Side-chain swaps in a minibinder against ArdA

The binder covers a surface of the Sulfurimonas antirestriction protein ArdA in which acidic side chains lie among hydrophobic ones, spread over helices, strands and loops. It meets this surface mainly through its second helix and the preceding loop. All structures and binding outcomes here are computed, and none has been measured.

Target sequence: MRVYITDLEAYNCGHLVGNWYTLPMNEDLLAEAIENELQRGKEICNSDHYHEEFFITDYECDYLVISEYSSLTNLNEIAEKMEALDEQQQTAVKIMLENNLANDIDSAIENIDNLICTGEVKISDVAYNYVNDCGLLETMPENLQSYFDYDKLGRDMEIEGSYFEDSDGVLWEYVA

Starting binder, 75 residues: SSVAEKLKENLYILKPKKMDEKVFLYLVKYAGFSGVTILEKSEDGRVWIFKLEGKTFRLRYDPEEKKITDIEELN

Modelled complex:
């Protein structure tokens, strides 16, 4: 999560003074970095005013919409919780937040087991793994098993189930 | 209970090739249930304790025979 924080007083004076900040960041270091930016903005504007206000003018985050006056303390906390997760857990939480399967990051983490990575990019391969792993055709002669329509089963599974793609096109199943 | 009987009727005839969490959840769904909660599982997938329909069950899986050998209601 990256946010571009702009000096509000400098902006109102016609100067674009800002920096990118990568979250999470230690709160004391973040406050000091912003204070240094605002001091630089005061110097650039040659201003007798205090530069104490800032706002978010750009961001890079693939799981949240960030507004101009979003709480930096709240964003920093969310970024800390996300960073504490492994890569698979992060992917699951991002899917849950993007698709409104959870209301916040704490709920997403609490219910993380409700989203299962299939490891497949095609629904027909998910259908094959379901049938094969569960042994659903084991009582059928092997030569008849080859006629099973995994494309049809896969389409039915998509209609009846909740599947979501991650950024690599891998399918995840929501099971709650 | 009728839940235990339905689980047995649908699952004892199957030959699951493995027993991880994904396969377990698919088997419960195949048996006609939703909303299962896994309370405990052994590392080797041989024993599963779960809540279903407000009741607690134990399922045993034999990875050598590739079959579910026991389903018992605990409460």
């Amino acid at each position: 999560m990256r946010v571009y924080i702009t000096d509000l007083e400098a902006y109102n004076c016609g100067h674009l003074v800002g920096n990118w900040y990568t979250l999470p960041m230690n709160e004391d270091l973040l406050a000091e970095a912003i204070e240094n930016e605002l001091q630089r903005g005061k110097e650039i504007c040659n201003s007798d005013h205090y530069h104490e206000e800032f706002f978010i003018t750009d961001y890079e985050c693939d799981y949240l919409v960030i507004s101009e006056y979003s709480s930096l303390t709240n964003l920093n906390e969310i970024a800390e919780k996300m960073e504490a997760l492994d890569e698979q857990q992060q992917t699951a939480v991002k899917i849950m937040l993007e698709n409104n399967l959870a209301n916040d990051i704490d709920s997403a983490i609490e219910n993380i087991d409700n989203l299962i990575c299939t490891g497949e990019v095609k629904i027909s391969d998910v259908a094959y793994n379901y049938v094969n792993d569960c042994g659903l055709l084991e009582t059928m002669p092997e030569n008849l098993q080859s006629y099973f329509d995994y494309d049809k089963l896969g389409r039915d599974m998509e209609i009846e189930g909740s599947y979501f793609e991650d950024s690599d096109g891998v399918l995840w199943e929501y099971v709650a | 209970s009728s839940v235990a009987e339905k689980l047995k009727e649908n699952l004892y005839i199957l030959k699951p090739k493995k027993m991880d969490e994904k396969v377990f959840l698919y088997l419960v769904k195949y048996a006609g249930f939703s909303g299962v909660t896994i309370l405990e599982k052994s590392e080797d997938g041989r024993v599963w304790i779960f809540k279903l329909e407000g009741k607690t069950f134990r399922l045993r899986y034999d990875p050598e025979e590739k079959k579910i050998t026991d389903i018992e209601e605990l409460n």

1. For the binder carrying p.Lys17Gln + p.Tyr26Arg + p.Thr56Ile, predicted association with the target is favored over the starting design. On the binder's helix, Arg26 still rests against target Tyr130 and replaces a hydrogen bond to Glu173 with a salt bridge, plausibly a better match for that carboxylate. In the loop, Gln17 gives up lysine's links to target Asn132 and Glu138 but retains a backbone hydrogen bond with Asp133. Position 56, on a strand, makes no lasting contact. All three swaps are carried forward, their contributions unresolved.

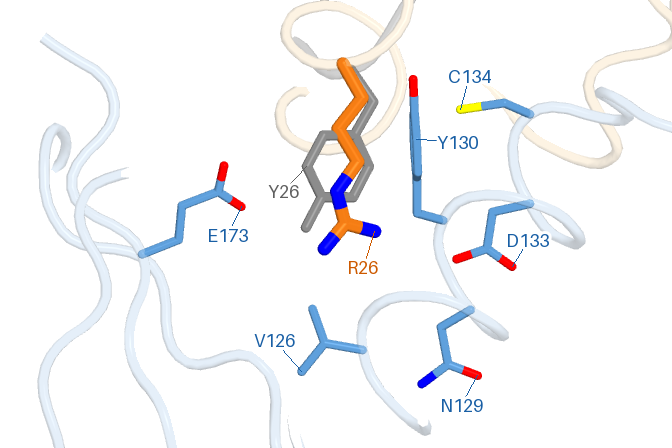
The p.Tyr26Arg swap near target Tyr130, Cys134 and Glu173, with the old side chain gray, the new one orange and target residues blue. In every panel, a dashed line is a polar contact in that particular model; the text goes by what most predictions agree on, which may be fewer bonds.

2. If p.Lys22Gln + p.Arg26Glu goes ahead, the best design so far is expected to remain the better binder. Helix position 22 loses its contact with target Ile116, and the binder settles elsewhere, with Glu26 against target Asn143 and Leu144. In the former pose, glutamate would face the like charge of Glu173, which may explain the move.

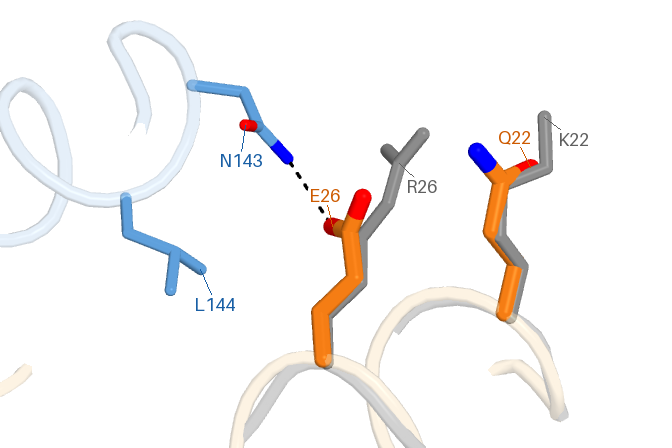
The p.Arg26Glu and p.Lys22Gln swaps near target Asn143 and Leu144, with the old binder laid onto the new pose.

3. The binder receives p.Lys15Glu + p.Glu21Lys, and the predicted outcome for binding is a decline. No reliable pose emerges. Lys15, in the loop, had rested on target Glu138, where an acid could be repelled. Lysine at helix position 21 would seem to suit nearby target Asp113, but any benefit is hidden in this pairing.

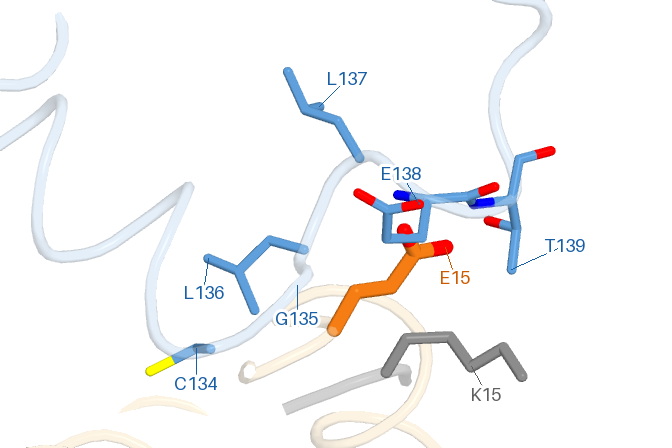
The p.Lys15Glu swap near target Gly135, Leu136 and Glu138, with the variant laid onto the earlier pose.

4. Incorporating p.Lys18Phe + p.Lys22Leu is predicted to boost affinity. Phe18, in the loop, still lies against target Asp133, although the salt bridge is gone. Leu22 keeps the contact with target Ile116, offering a hydrophobic partner that probably suits it better than lysine, and binder Arg26 now also touches target Cys134. Both swaps are kept.

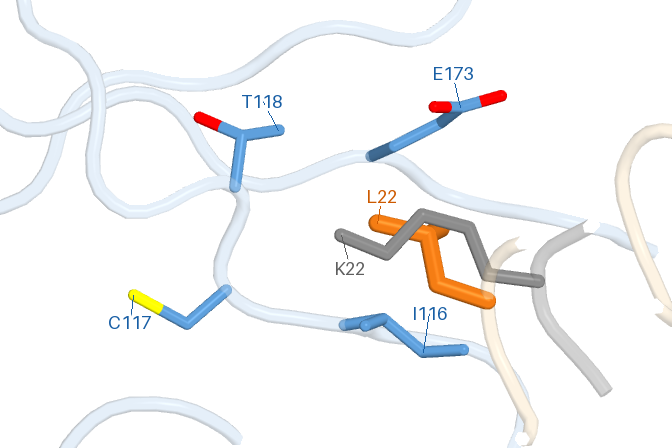
The p.Lys22Leu swap near target Ile116, Thr118 and Glu173.

5. For the candidate with p.Lys15Leu + p.Tyr30Leu + p.Ser34Asn, modelled association is strongly disfavored relative to the best design so far. The binder can no longer be placed with confidence. Lys15 had lain against target Glu138, its backbone hydrogen-bonded to Gly135, while helix residue Tyr30 covered target Leu136. Losing the positive charge or the broad ring could be responsible; loop residue Ser34 had no persistent contact.

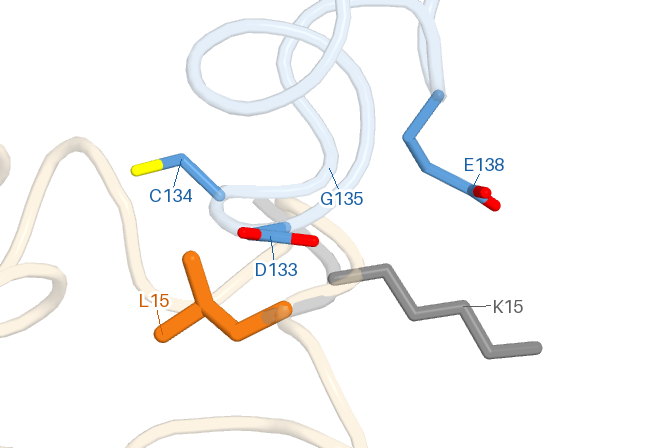
The p.Lys15Leu swap near target Gly135 and Glu138, with the variant laid onto the earlier pose.

6. With p.Lys15Leu + p.Pro16Gln + p.Leu27Phe, the best design so far is predicted to stay far ahead. The pose is again uncertain. Besides removing Lys15, this candidate replaces a proline that grazes target residues 133 to 135 and may stiffen the binder's loop. It also puts a ring where helix residue Leu27 fits against target Cys134, possibly crowding that spot.

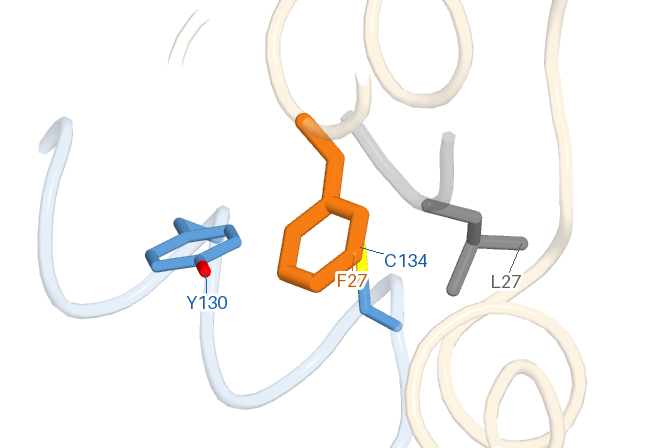
The p.Leu27Phe swap near target Tyr130 and Cys134, with the variant laid onto the earlier pose.

7. The next change is p.Glu21Asn + p.Arg26Asn + p.Leu27Lys, and computed binding declines steeply. No dependable pose remains. Asparagine is neutral and probably too short to reproduce Arg26's reach across target Tyr130 and Cys134 to Glu173, while Lys27 brings charge to a nonpolar contact. Removing the acid near target Asp113 does not compensate.

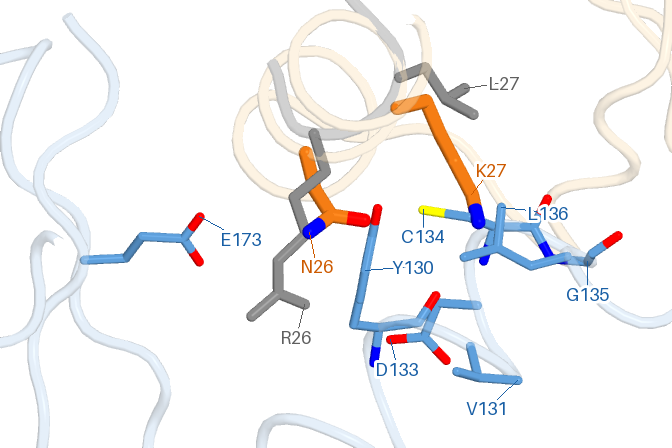
The p.Arg26Asn and p.Leu27Lys swaps near target Tyr130, Cys134 and Glu173, with the variant laid onto the earlier pose.

8. Introducing p.Leu14Phe + p.Pro16Arg + p.Glu21Gln is expected to reduce affinity sharply. The arrangement of the complex is unresolved. Loop residue Leu14 had nestled against target Leu136, and a larger ring might not fit there. Loss of Pro16 could equally disturb the loop, so neither explanation can be singled out.

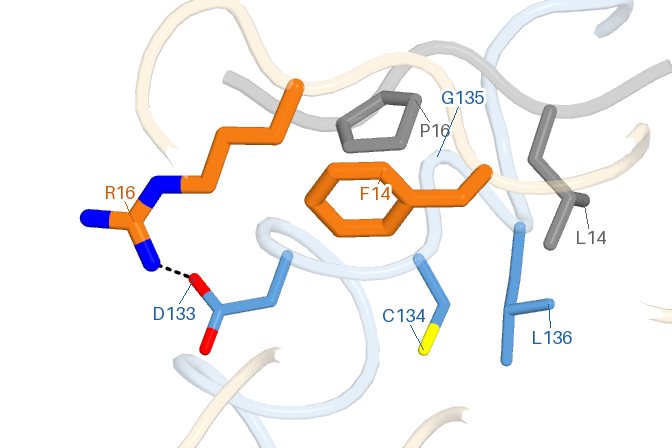
The p.Pro16Arg and p.Leu14Phe swaps near target Asp133, Cys134, Gly135 and Leu136.

9. For the binder carrying p.Leu25Phe + p.Arg26Tyr, predicted association is heavily disfavored against the best design so far. It has no trustworthy pose. Tyrosine cannot form Arg26's salt bridge with target Glu173, yet the starting design docked with Tyr26. The added bulk at helix position 25, where leucine lay against target Ile116 and Val175, may therefore contribute.

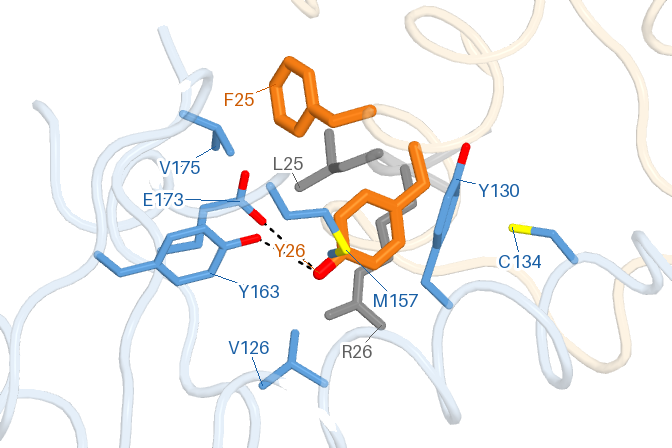
The p.Arg26Tyr and p.Leu25Phe swaps near target Tyr130, Cys134, Glu173 and Val175.

10. If p.Ile13Met + p.Leu14Ile goes ahead, the best design so far is roughly matched in predicted binding. Ile14 touches target Leu136 as leucine did, suggesting that a similarly sized aliphatic group serves. Loop position 13 only brushes the target, at Glu138 and Thr139 before and Thr139 afterward. Neither swap is kept.

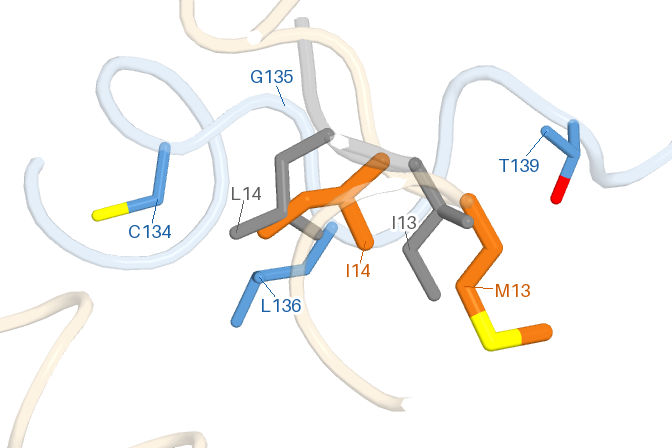
The p.Leu14Ile and p.Ile13Met swaps near target Leu136 and Thr139.

11. The binder takes on p.Ile13Pro + p.Leu25Lys, and modelled binding improves. Lys25 gives up leucine's contact with target Ile116, but still lies along Val175 and adds a hydrogen bond to the backbone of Asp113. Its hydrocarbon stem and charged tip appear to suit this boundary between nonpolar and polar surface. Pro13 remains peripheral, and both swaps are carried forward.

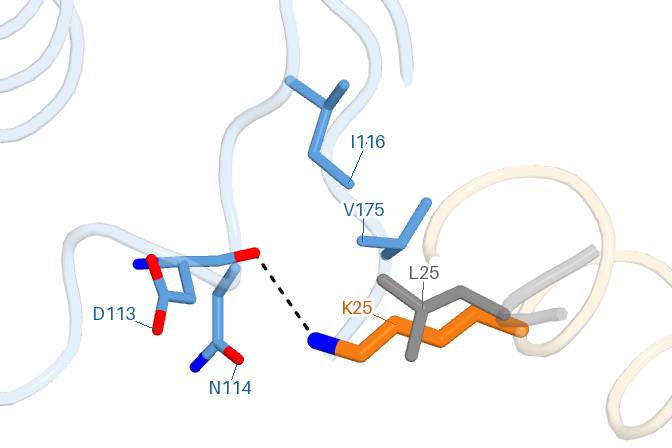
The p.Leu25Lys swap near target Asp113, Asn114, Ile116 and Val175.

12. Incorporating p.Pro13Ala + p.Glu21Met + p.Arg60Thr is predicted to raise affinity. Glu21 had placed a negative charge near target Asp113, whereas Met21 leans on Ile116. Binder Lys25 gains hydrogen bonds to target Asn114 and the backbone of Val175, and Leu22 now reaches Glu173. Ala13 still only skims the target, and strand position 60 has no stable contact, so methionine is the likeliest contributor, though it is not tested alone. All three swaps are retained.

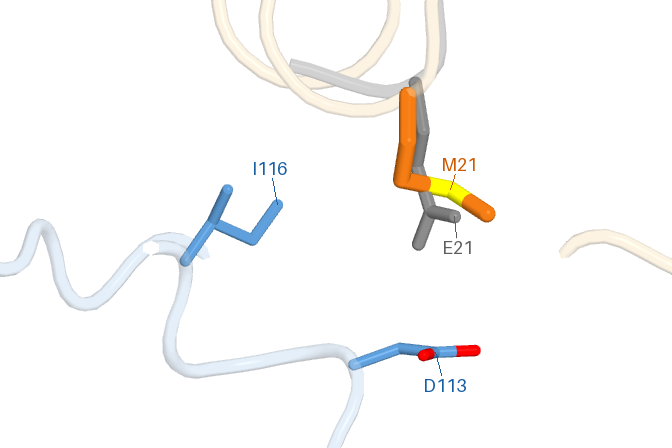
The p.Glu21Met swap near target Asp113 and Ile116.

13. For the candidate with p.Leu14Asn + p.Leu22Phe, computed association is much less favorable than for the best design so far. Asn14 still touches target Leu136, but sets a polar amide against a hydrophobic side chain. Phe22 extends its contacts to target Val175, while its neighbors lose theirs: Met21 leaves Ile116, Lys25 loses its bond to Asp113, and Arg26 no longer nestles against Glu173. The ring may be displacing them.

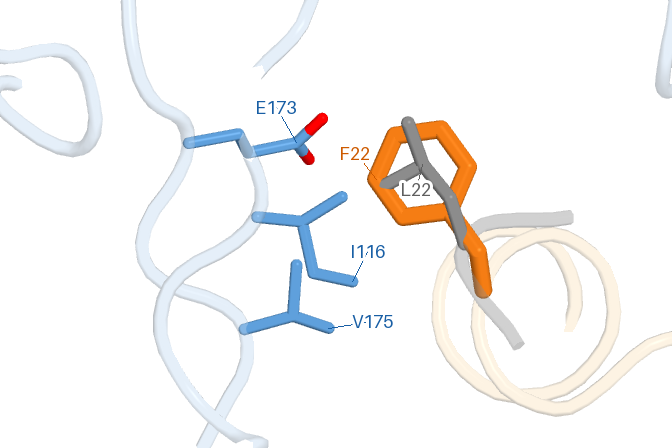
The p.Leu22Phe swap near target Ile116, Glu173 and Val175.

14. Should p.Pro16Val + p.Lys25Arg + p.Tyr30Gly go ahead, the best design so far is expected to be much the better binder. Gly30 leaves target Leu136 without tyrosine's cover and may weaken the helix. Arg25 holds on to target Val175 but loses the bonds to Asp113 and Asn114, and Val16 no longer grazes Gly135. Binder Arg26 also loses close packing with Cys134 and Glu173, and binder Gly35 its backbone bond to target Ala176, suggesting a broad loosening.

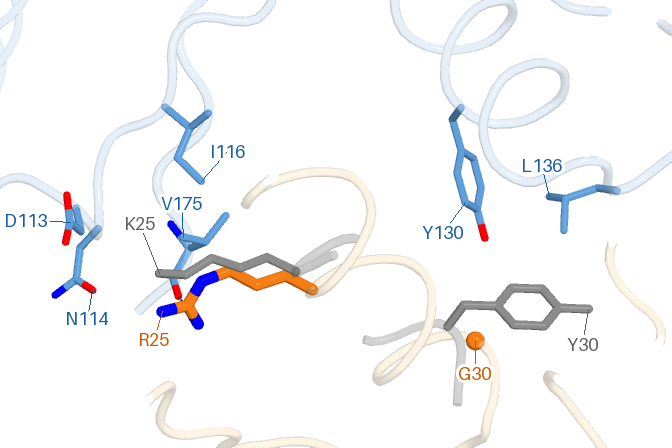
The p.Lys25Arg and p.Tyr30Gly swaps near target Asp113, Asn114, Leu136 and Val175.

15. The binder is given p.Met21Phe + p.Leu27Glu, and the predicted outcome is a large decline. No convincing pose is found. A rigid ring may fit target Ile116 less readily than flexible methionine, and glutamate replaces a nonpolar contact on Cys134 with a negative charge near an already acidic surface.

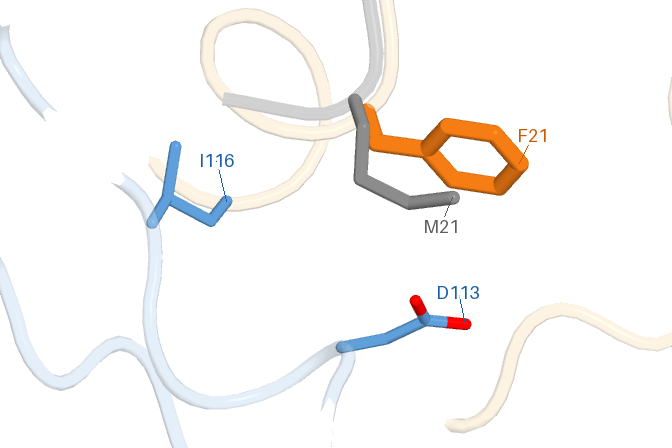
The p.Met21Phe swap near target Asp113 and Ile116.

The best design overall is candidate 12, with a confidently modelled interface and far better predicted binding than the start. It carries p.Ile13Ala + p.Lys17Gln + p.Lys18Phe + p.Glu21Met + p.Lys22Leu + p.Leu25Lys + p.Tyr26Arg + p.Thr56Ile + p.Arg60Thr.

Final sequence: SSVAEKLKENLYALKPQFMDMLVFKRLVKYAGFSGVTILEKSEDGRVWIFKLEGKIFRLTYDPEEKKITDIEELN

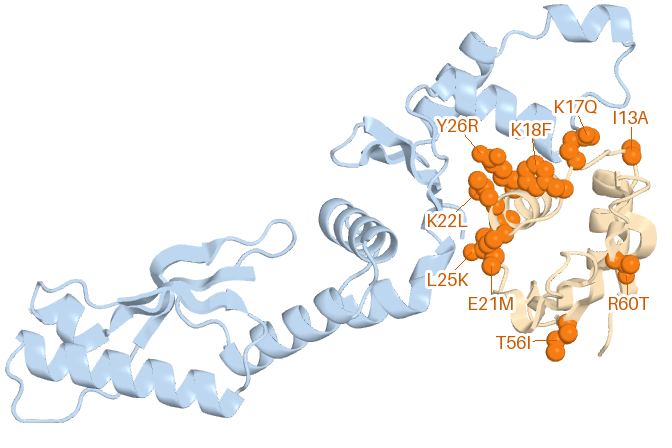
The final complex, with the target pale blue, the binder pale orange and side chains that differ from the start as orange spheres.

Because the swaps come in groups, preferences at single positions are inferences. On the binder's helix, the predictions favor medium-sized hydrophobic side chains at 21 and 22 against target Ile116, leucine at 27 against Cys134, and tyrosine at 30 over Leu136. Long basic side chains complete this face, with Lys25 reaching the target's Asp113 backbone, Asn114 and Val175, and Arg26 crossing Tyr130 to pair with Glu173.

In the binder's loop, they favor leucine or isoleucine at 14 against target Leu136, Lys15 beside Glu138, and retention of Pro16. Gln17 and Phe18 lie against target Asp133, and backbone hydrogen bonds from binder positions 15, 17 and 35 help to seat the interface. Position 13 accepts varied nonpolar residues.

The predictions argue against acids at binder positions 15, 26 and 27, a positive charge at 27, a polar group at 14, and loss of the ring at 30. Every candidate that introduces phenylalanine at 14, 21, 22, 25 or 27 also fares much worse, so close-fitting side chains appear preferable to added bulk at those positions.